The target is poly(A) polymerase from Clostridia, or possibly one domain of it: MKLKKDANLPDFLRTVAQCKDDVYFKTTQGDVLNLKSELSKYIFLAAAASPMDSFLPLGYIECTGKEDEELLNEYICQM

The starting binder is a nanobody: QVQLVESGGGLVQAGGSLRLSCAASGRTSSISIFGWFRQAPGKERESVAAIDTRLGIAHYADSVKGRFTISRDNSKNTVYLQMNSLKPEDTAVYYCAADDPYYRRIGGPPDYWGQGTQVTVSS

Predicted structure:
């Protein structure tokens, strides 16, 4: 699942906190951030705000539960 | 099996500086995310700064931006917090913490914590 380019990231992370299971942001370069972790979510926010535009487009959201996917759907690209 | 040991705390006058160190040992090869937290008496623990040592990205709490700098020493698995322009409200126990981003867990606080080091800023 790919995040929308213009997603409200603080809002997204608040919604992730409501998820039942872990929610990961992963990149094809092997980066893994558990977005329910206090430290990792701050790194995610800082990385997304970086002048390096490539962090978010190179990664994807991974979760396992259908209910969690539905909660996050409004932040996800429809492609 | 990661141990974190803080050092560098102490008593300092307002406007002064301190440098905290966090030495990581044990199975540290997968550990890339470190942070500093602090807790003043009667207050909740709060995040101060975080760093991803692999990405080289840092985050700071608004209350410390421009005064504190988090950094690392690649050769020693040591993370530093340089604290400048210290204020009495910075008085707290400072904790080093670390996360293994490849470790599966249900949200919440960091996986590993140090014992804490006291920083006291007098007027």
């Amino acid at each position: 699942m790919k995040l929308k380019k213009d997603a409200n990231l603080p809002d997204f992370l608040r919604t992730v906190a409501q998820c039942k299971d872990d929610v990961y942001f992963k990149t094809t370069q092997g980066d893994v951030l558990n977005l329910k972790s206090e430290l990792s979510k701050y790194i995610f926010l800082a990385a997304a705000a970086s002048p390096m535009d490539s962090f978010l487009p190179l990664g994807y959201i991974e979760c396992t539960g259908k209910e969690d996917e539905e909660l996050l759907n409004e932040y996800i690209c429809q492609m | 099996q990661v141990q974190l040991v803080e050092s560098g705390g102490g008593l300092v006058q307002a406007g002064g500086s301190l440098r905290l160190s966090c030495a990581a040992s044990g199975r540290t090869s997968s550990i890339s995310i470190f942070g500093w937290f602090r807790q003043a008496p009667g207050k909740e623990r709060e995040s101060v700064a975080a760093i991803d040592t692999r990405l080289g990205i840092a985050h700071y709490a608004d209350s410390v931006k421009g005064r504190f700098t988090i950094s690392r020493d690649n050769s020693k698995n040591t993370v530093y917090l340089q604290m400048n322009s210290l204020k009495p409200e910075d008085t707290a126990v400072y904790y080093c913490a670390a996360d293994d981003p490849y470790y599966r867990r249900i949200g919440g606080p960091p996986d590993y914590w140090g014992q804490g080091t006291q920083v006291t800023v007098s007027s």

The site centers on a target helix carrying Leu39, Tyr42, Ile43, Ala46 and Ala47, with strands and polar loops alongside. All three of the nanobody's binding loops, CDR1 to CDR3, touch this helix, as does part of its framework. Residues are numbered sequentially along each chain, without an antibody numbering scheme. All structures and effects on binding here are computed, and none has been checked by experiment.

What do Ile57Phe, Asp99Lys, Pro101Trp and Tyr102Thr do to the starting nanobody? Predicted affinity decreases sharply. Originally, Ile57 rests on target Ala46 and Ala47, Asp99 hydrogen-bonds to target Ser37, and Tyr102 contacts target Gly30 and Val32. The mutant cannot be placed reliably, so the effects of changed size and reversed charge stay entangled.

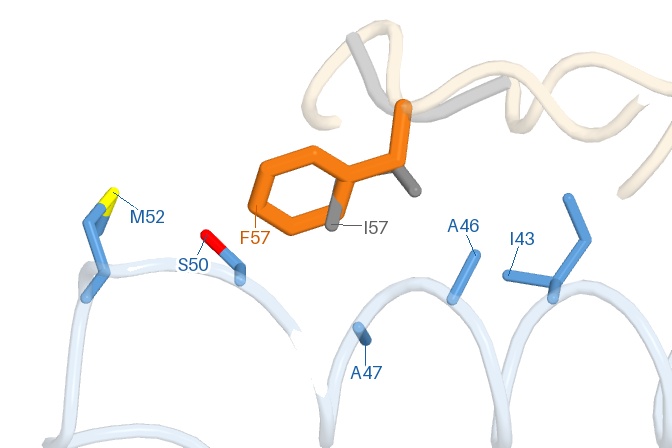
Ile57Phe is overlaid on the earlier pose near target Ile43, Ala46 and Ala47, with the old side chain gray, the new one orange and target residues blue. In every panel, a dashed line is a polar contact in that particular model; the discussion ignores those that don't recur across predictions.

How about Asp99Gln with Gly108Pro? Predicted affinity decreases, and the binding geometry becomes uncertain. Gly108 normally bonds backbone to backbone with target Lys36 and Glu38. Proline is rigid and lacks an amide hydrogen, which may spoil that pairing, though the swap at 99 could also contribute.

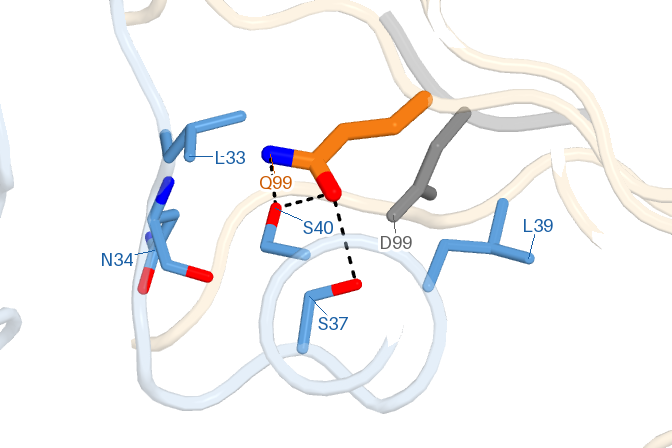
Asp99Gln is shown with target Ser37, Leu39 and Ser40.

What happens with two tyrosines, Asp52Tyr and Pro101Tyr? Predicted affinity increases greatly, and this mutant replaces the start as the working design. Where Asp52 touched only target Ile43, Tyr52 lies against target Asp31, Leu33, Ile43 and Phe55 and hydrogen-bonds to Asp31. Binder Arg54 also gains contacts with target Gln29 and Asp31. Tyr101 finds no lasting partner here, so the likelier contributor is Tyr52, whose ring and hydroxyl suit a greasy patch with a polar rim.

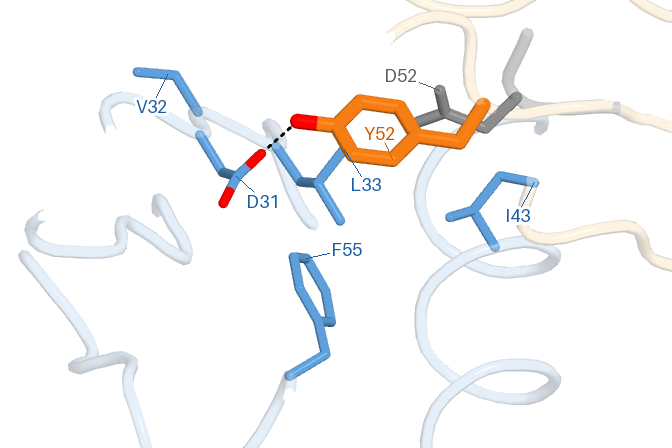
Asp52Tyr is shown with target Asp31, Leu33, Ile43 and Phe55.

How does the working design take Gly35Trp, Ile106Val, Gly107Leu and Gly108Ala? Predicted affinity decreases steeply, with no dependable pose. All three glycines lie close to the target, Gly35 beside its Leu39, so added side chains may crowd the interface or distort the loops.

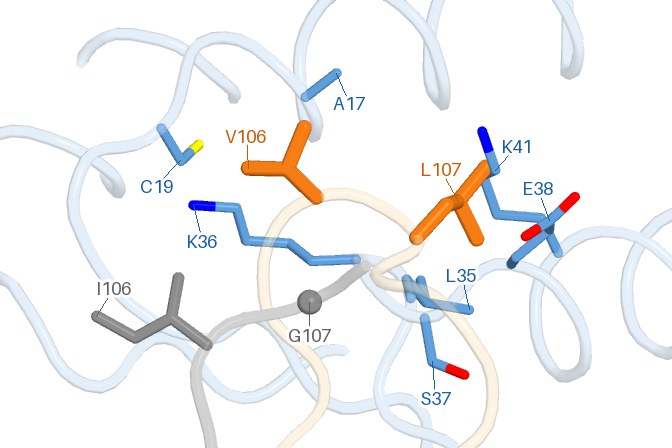
Ile106Val and Gly107Leu are overlaid on the earlier pose near target Lys36, Ser37 and Glu38.

What follows from Arg104Ser and Arg105Ser? Predicted affinity is essentially unchanged, and neither swap is kept. Ser104 adds a hydrogen bond to target Tyr24. Position 105 keeps its bond to target Asn34, which runs through the binder's backbone and needs no arginine side chain.

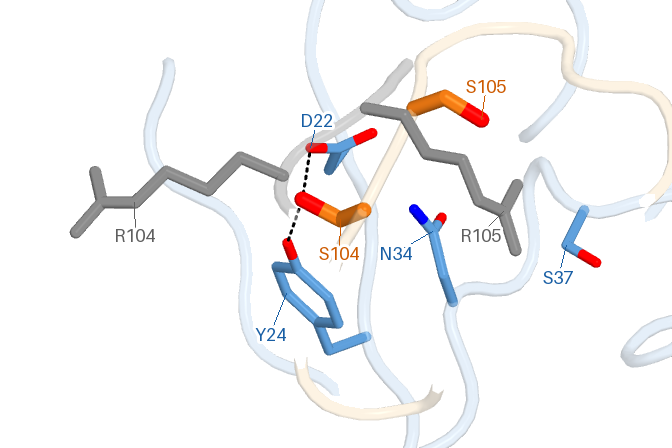
Arg104Ser and Arg105Ser appear with target Asp22, Tyr24 and Asn34.

And Ser32Asn, Ile33Val, Leu55Arg and Asp99Glu together? Predicted affinity increases, and all four enter the working design. Glu99, one carbon longer than aspartate, trades a hydrogen bond to target Ser37 for bonds to the backbone of target Glu38, Leu39 and Ser40, plus the Ser40 side chain. These residues begin the helix, where exposed amide groups welcome a negative charge.

Arg55 keeps leucine's contact with target Phe55 while adding a salt bridge to target Asp31 and a hydrogen bond to Gln29. Asn32 bonds to the backbone of target Val32, and Val33 still covers target Leu39 and Ile43. Together, the gains apparently outweigh losses that include the salt bridge from binder Arg45 to target Glu38.

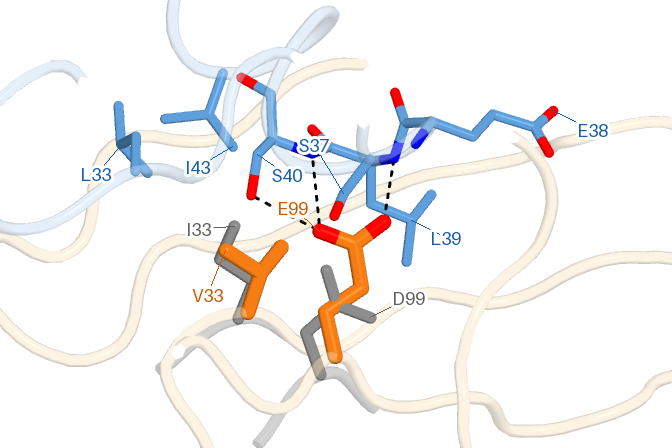
Asp99Glu and Ile33Val appear with target Ser37, Glu38, Leu39, Ser40 and Ile43.

Where do His59Gln, Glu99Gly, Arg104Asn and Gly108Arg lead? To a large decrease in predicted affinity. The modeled complex is too uncertain to read, but glycine cannot replace the Glu99 carboxylate at the target helix. The contact of His59 with target Tyr42 and the Gly108 backbone pairing are also at risk.

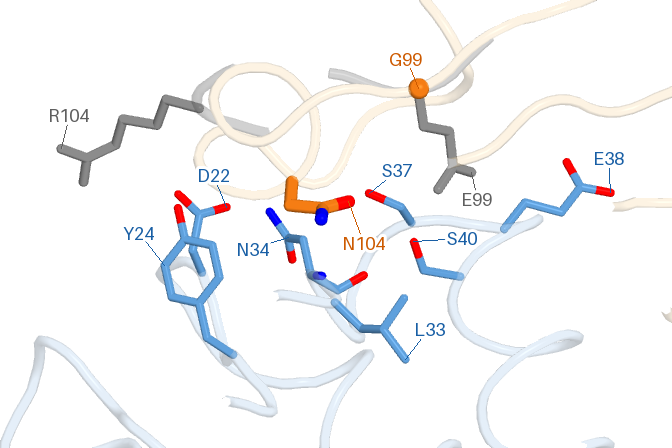
Glu99Gly and Arg104Asn are overlaid on the earlier pose near target Asp22, Ser37, Glu38 and Ser40.

What comes of Asn32Met with Ala58Trp? Predicted affinity decreases. Met32 touches target Val32 but loses asparagine's hydrogen bond to its backbone, while Trp58 only grazes the helix. The missing bond is a plausible cause.

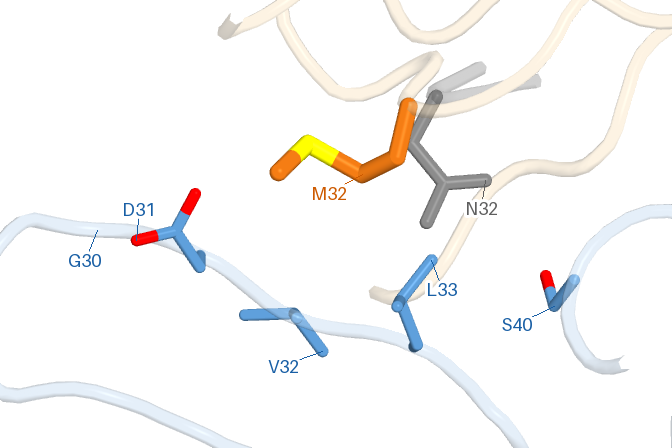
Asn32Met is shown beside target Asp31, Val32 and Leu33.

How do Ala50Leu and Arg105Thr fare? Predicted affinity decreases sharply. Leu50 adds target Tyr42 to alanine's contact with Leu39, but binder Phe37 loses target Glu38 and binder Ile57 loses target Ala47, suggesting that the extra bulk shifts the fit. Thr105 also gives up a backbone bond to target Asp22.

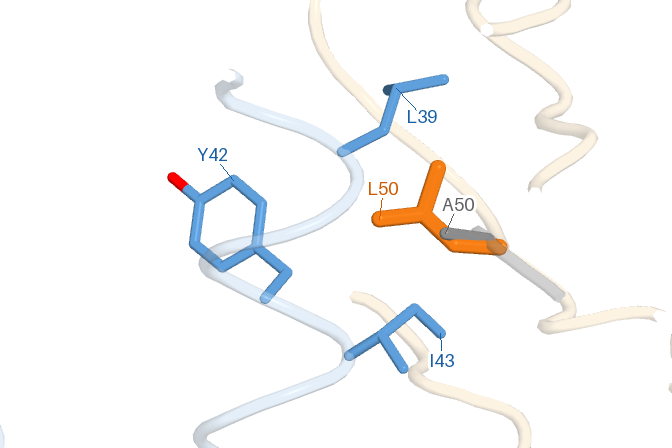
Ala50Leu is shown with target Leu39, Tyr42 and Ile43.

What about Ala58Leu, Tyr101Ile, Arg104His and Gly107Tyr? Predicted affinity holds about level, so the working design stands. His104 hydrogen-bonds to target Asn34, and Tyr107 engages target Asp21, Asp22 and Lys36. These gains may be offset by the loss of backbone bonds that the working design makes from Tyr101 to target Tyr24 and from Arg105 to target Asp22.

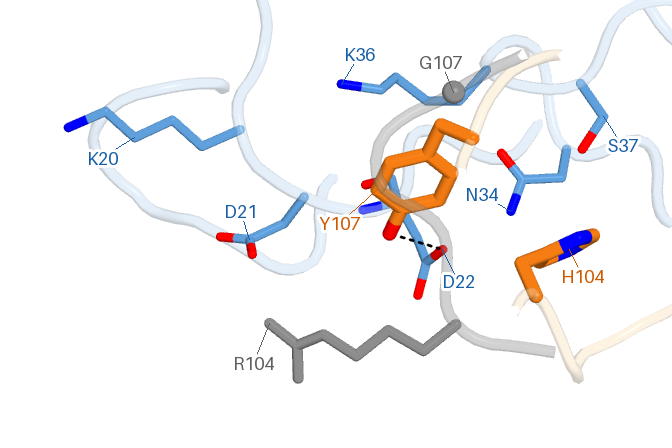
Gly107Tyr and Arg104His appear with target Asp21, Asp22, Asn34 and Lys36.

What is the effect of Ile106Thr and Gly107Ser? Predicted affinity stays about the same, and the pair is left behind. Both positions merely brush target Lys36 before and after, so these small polar side chains probably have little to gain or disturb.

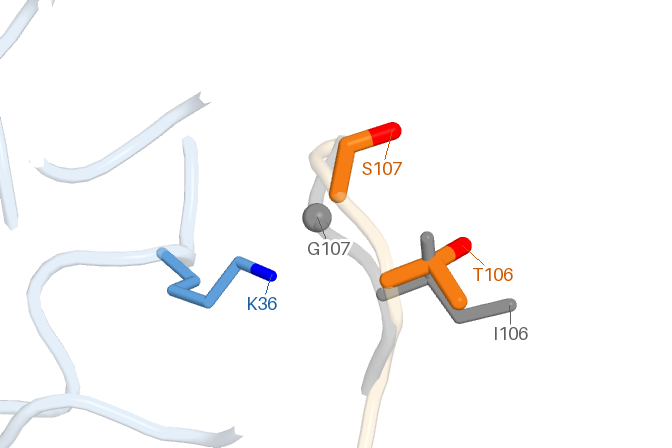
Ile106Thr and Gly107Ser are shown beside target Lys36.

How does Arg55Gly with Ile57Leu compare? Predicted affinity decreases. Leu57 preserves the packing against target Ala46, Ala47 and Phe55, whereas Gly55 loses all of arginine's contacts, including the salt bridge to target Asp31. That makes Arg55Gly the likelier cause.

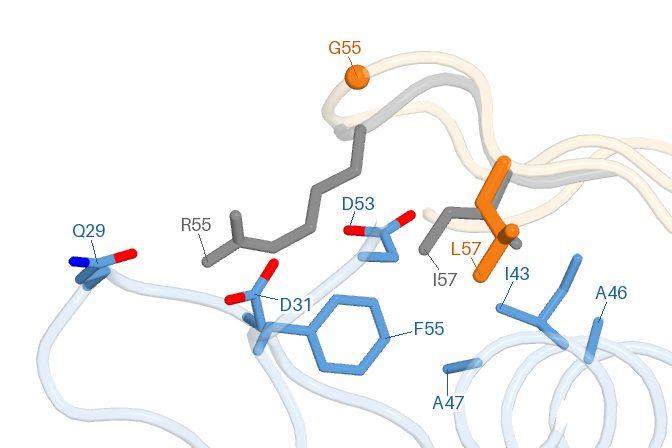
Ile57Leu and Arg55Gly appear with target Gln29, Asp31, Ala46, Ala47 and Phe55.

What do Arg104Tyr and Gly107Tyr bring? A decrease in predicted affinity. Tyr104 only skims the target around Asp21 and Asp22, much as arginine did, and this time Tyr107 makes just glancing contact with target Lys36 and Lys41. The contacts do not explain the decline.

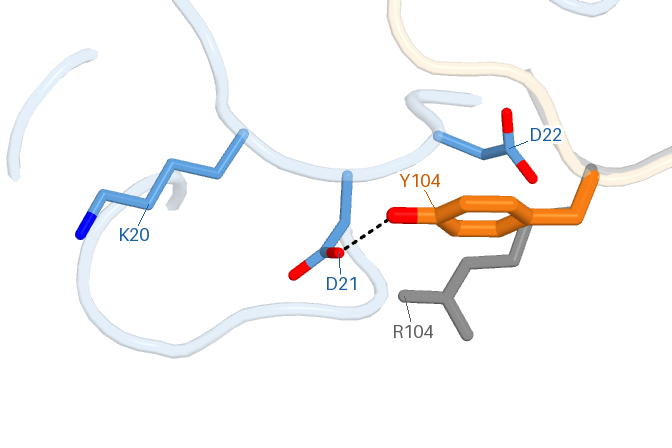
Arg104Tyr is shown with target Lys20, Asp21 and Asp22.

What if Tyr52Asp comes with Tyr103Lys, Arg105Ser and Pro109Glu? Predicted affinity decreases. Back as aspartate, position 52 keeps target Ile43 but loses Asp31, Leu33 and Phe55, and binder Gly108 loses its bond to target Lys36. New hydrogen bonds from Ser105 to target Asn34 and Ser37 seem insufficient to compensate.

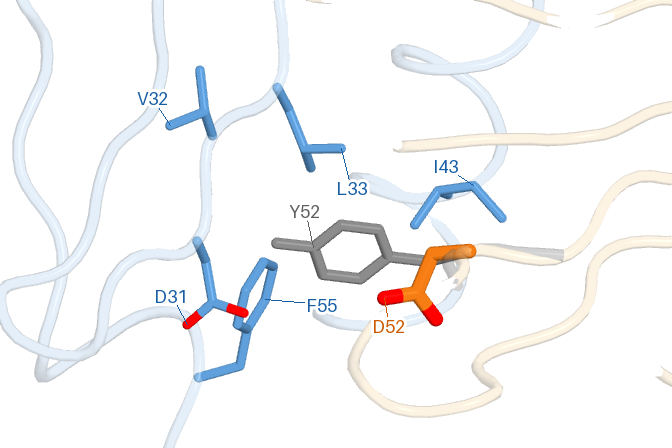
Tyr52Asp is shown with target Asp31, Leu33, Ile43 and Phe55.

How do Arg55Asn, Ile57Met, Tyr103Arg and Gly107Leu turn out? Predicted affinity decreases greatly. Shorter and uncharged, Asn55 loses arginine's hold on target Gln29, Asp31 and Phe55. Met57 also lets go of that phenylalanine, and the bond from Gly108 to target Lys36 disappears. Losses in both CDR2 and CDR3 may account for the size of the drop.

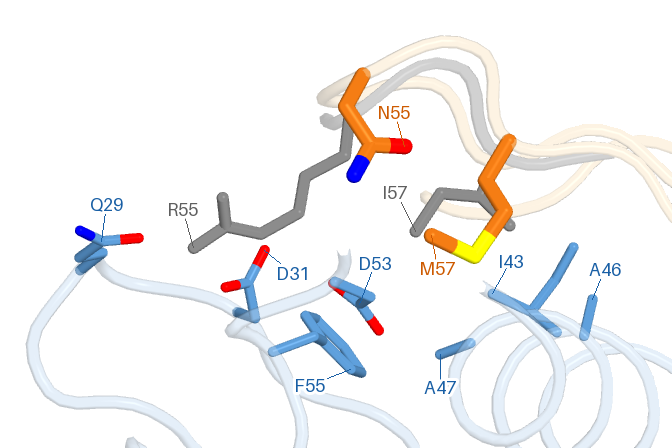
Ile57Met and Arg55Asn appear with target Gln29, Asp31, Ala46, Ala47 and Phe55.

What results from Arg54Gln, Glu99Ile, Arg105Trp and Gly108Asn? Predicted affinity decreases steeply, and no trustworthy pose emerges. The swaps remove the charge that pairs Arg54 with target Asp31, the carboxylate that caps the target helix, and the flexibility of Gly108. Any of these could matter.

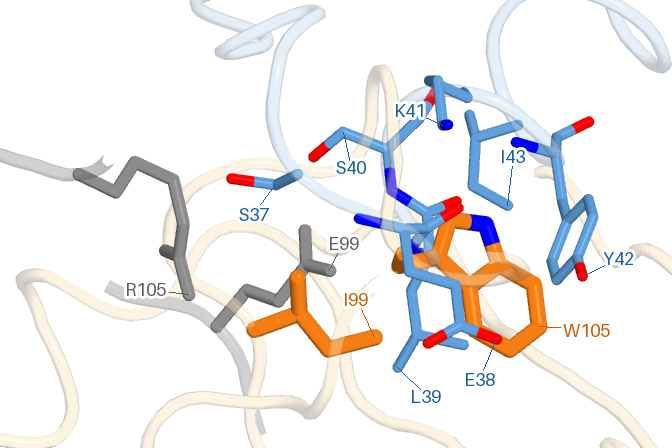
Glu99Ile and Arg105Trp are overlaid on the earlier pose near target Ser37, Glu38, Leu39 and Ser40.

And Tyr101Ile paired with Arg105Leu? Predicted affinity decreases. Ile101 still rests on target Val32, but the backbone bonds from 101 to target Tyr24 and from 105 to target Asp22 are gone. The earlier Tyr101Ile mutant lost both without a net cost, perhaps because its new contacts at 104 and 107 made up for them.

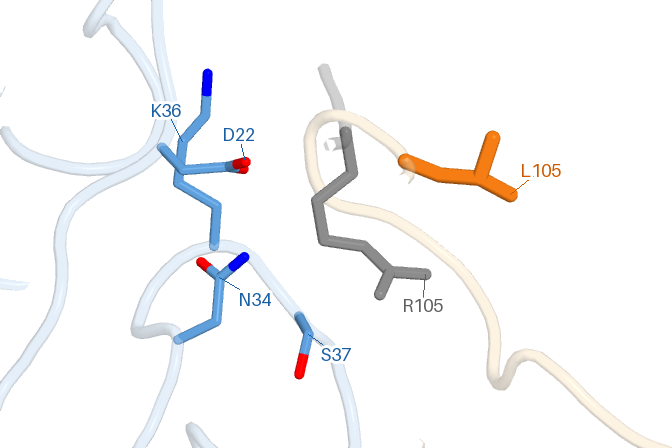
Arg105Leu is shown with target Asp22, Asn34, Lys36 and Ser37.

What do Ile57Val, Tyr101Asn, Gly107Phe and Gly108Thr do? They decrease predicted affinity. Val57 stays seated on the target helix, and Phe107 hardly reaches the target. The cost more likely comes from Asn101, which loses target Tyr24 and Val32, and Thr108, which keeps the backbone bond to target Glu38 but loses the one to Lys36.

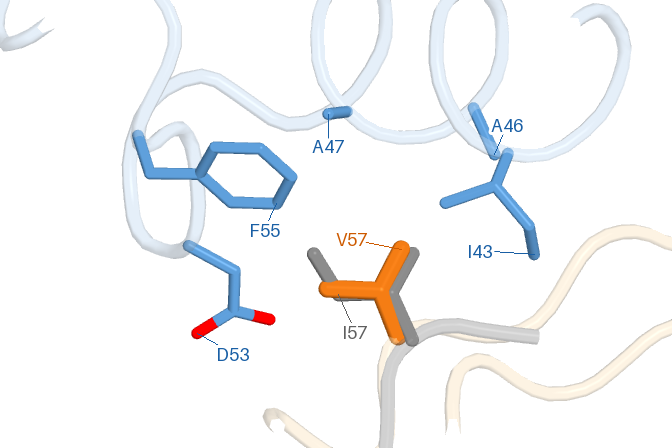
Ile57Val is shown with target Ile43, Ala46, Ala47 and Phe55.

The best design overall carries Ser32Asn, Ile33Val, Asp52Tyr, Leu55Arg, Asp99Glu and Pro101Tyr, with a confidently modeled interface and predicted affinity far above the start: QVQLVESGGGLVQAGGSLRLSCAASGRTSSINVFGWFRQAPGKERESVAAIYTRRGIAHYADSVKGRFTISRDNSKNTVYLQMNSLKPEDTAVYYCAAEDYYYRRIGGPPDYWGQGTQVTVSS

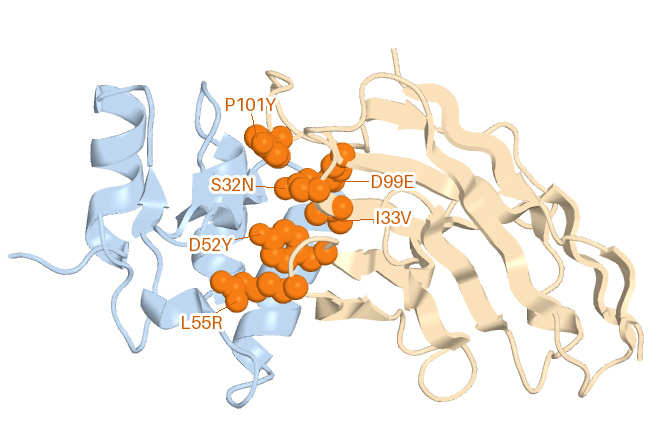
The final complex shows the target in pale blue and the binder in pale orange, with side chains that differ from the start as orange spheres.

What does this target want from a binder? No swap is tested alone, so the role of each position is an inference. In CDR2, the predictions favor tyrosine at 52 for the patch formed by target Leu33, Ile43 and Phe55, long positive side chains at 54 and 55 around target Asp31, and a branched hydrophobic residue at 57. In CDR1, they favor a hydrogen-bonding side chain at 32 and a compact hydrophobic one at 33, which joins binder Phe37, Ala50 and Pro110 around target Leu39.

In CDR3, they favor glutamate at 99 to cap the target helix, a residue at 101 that can pack against target Val32, and glycine at 108 for backbone pairing. Binder positions 104 to 107 accept some changes, including small polar residues, without a predicted gain. The predictions argue against adding bulk at 35 or 50, shortening Arg55, removing the acid at 99 or replacing Gly108, even when the same mutant picks up new contacts elsewhere.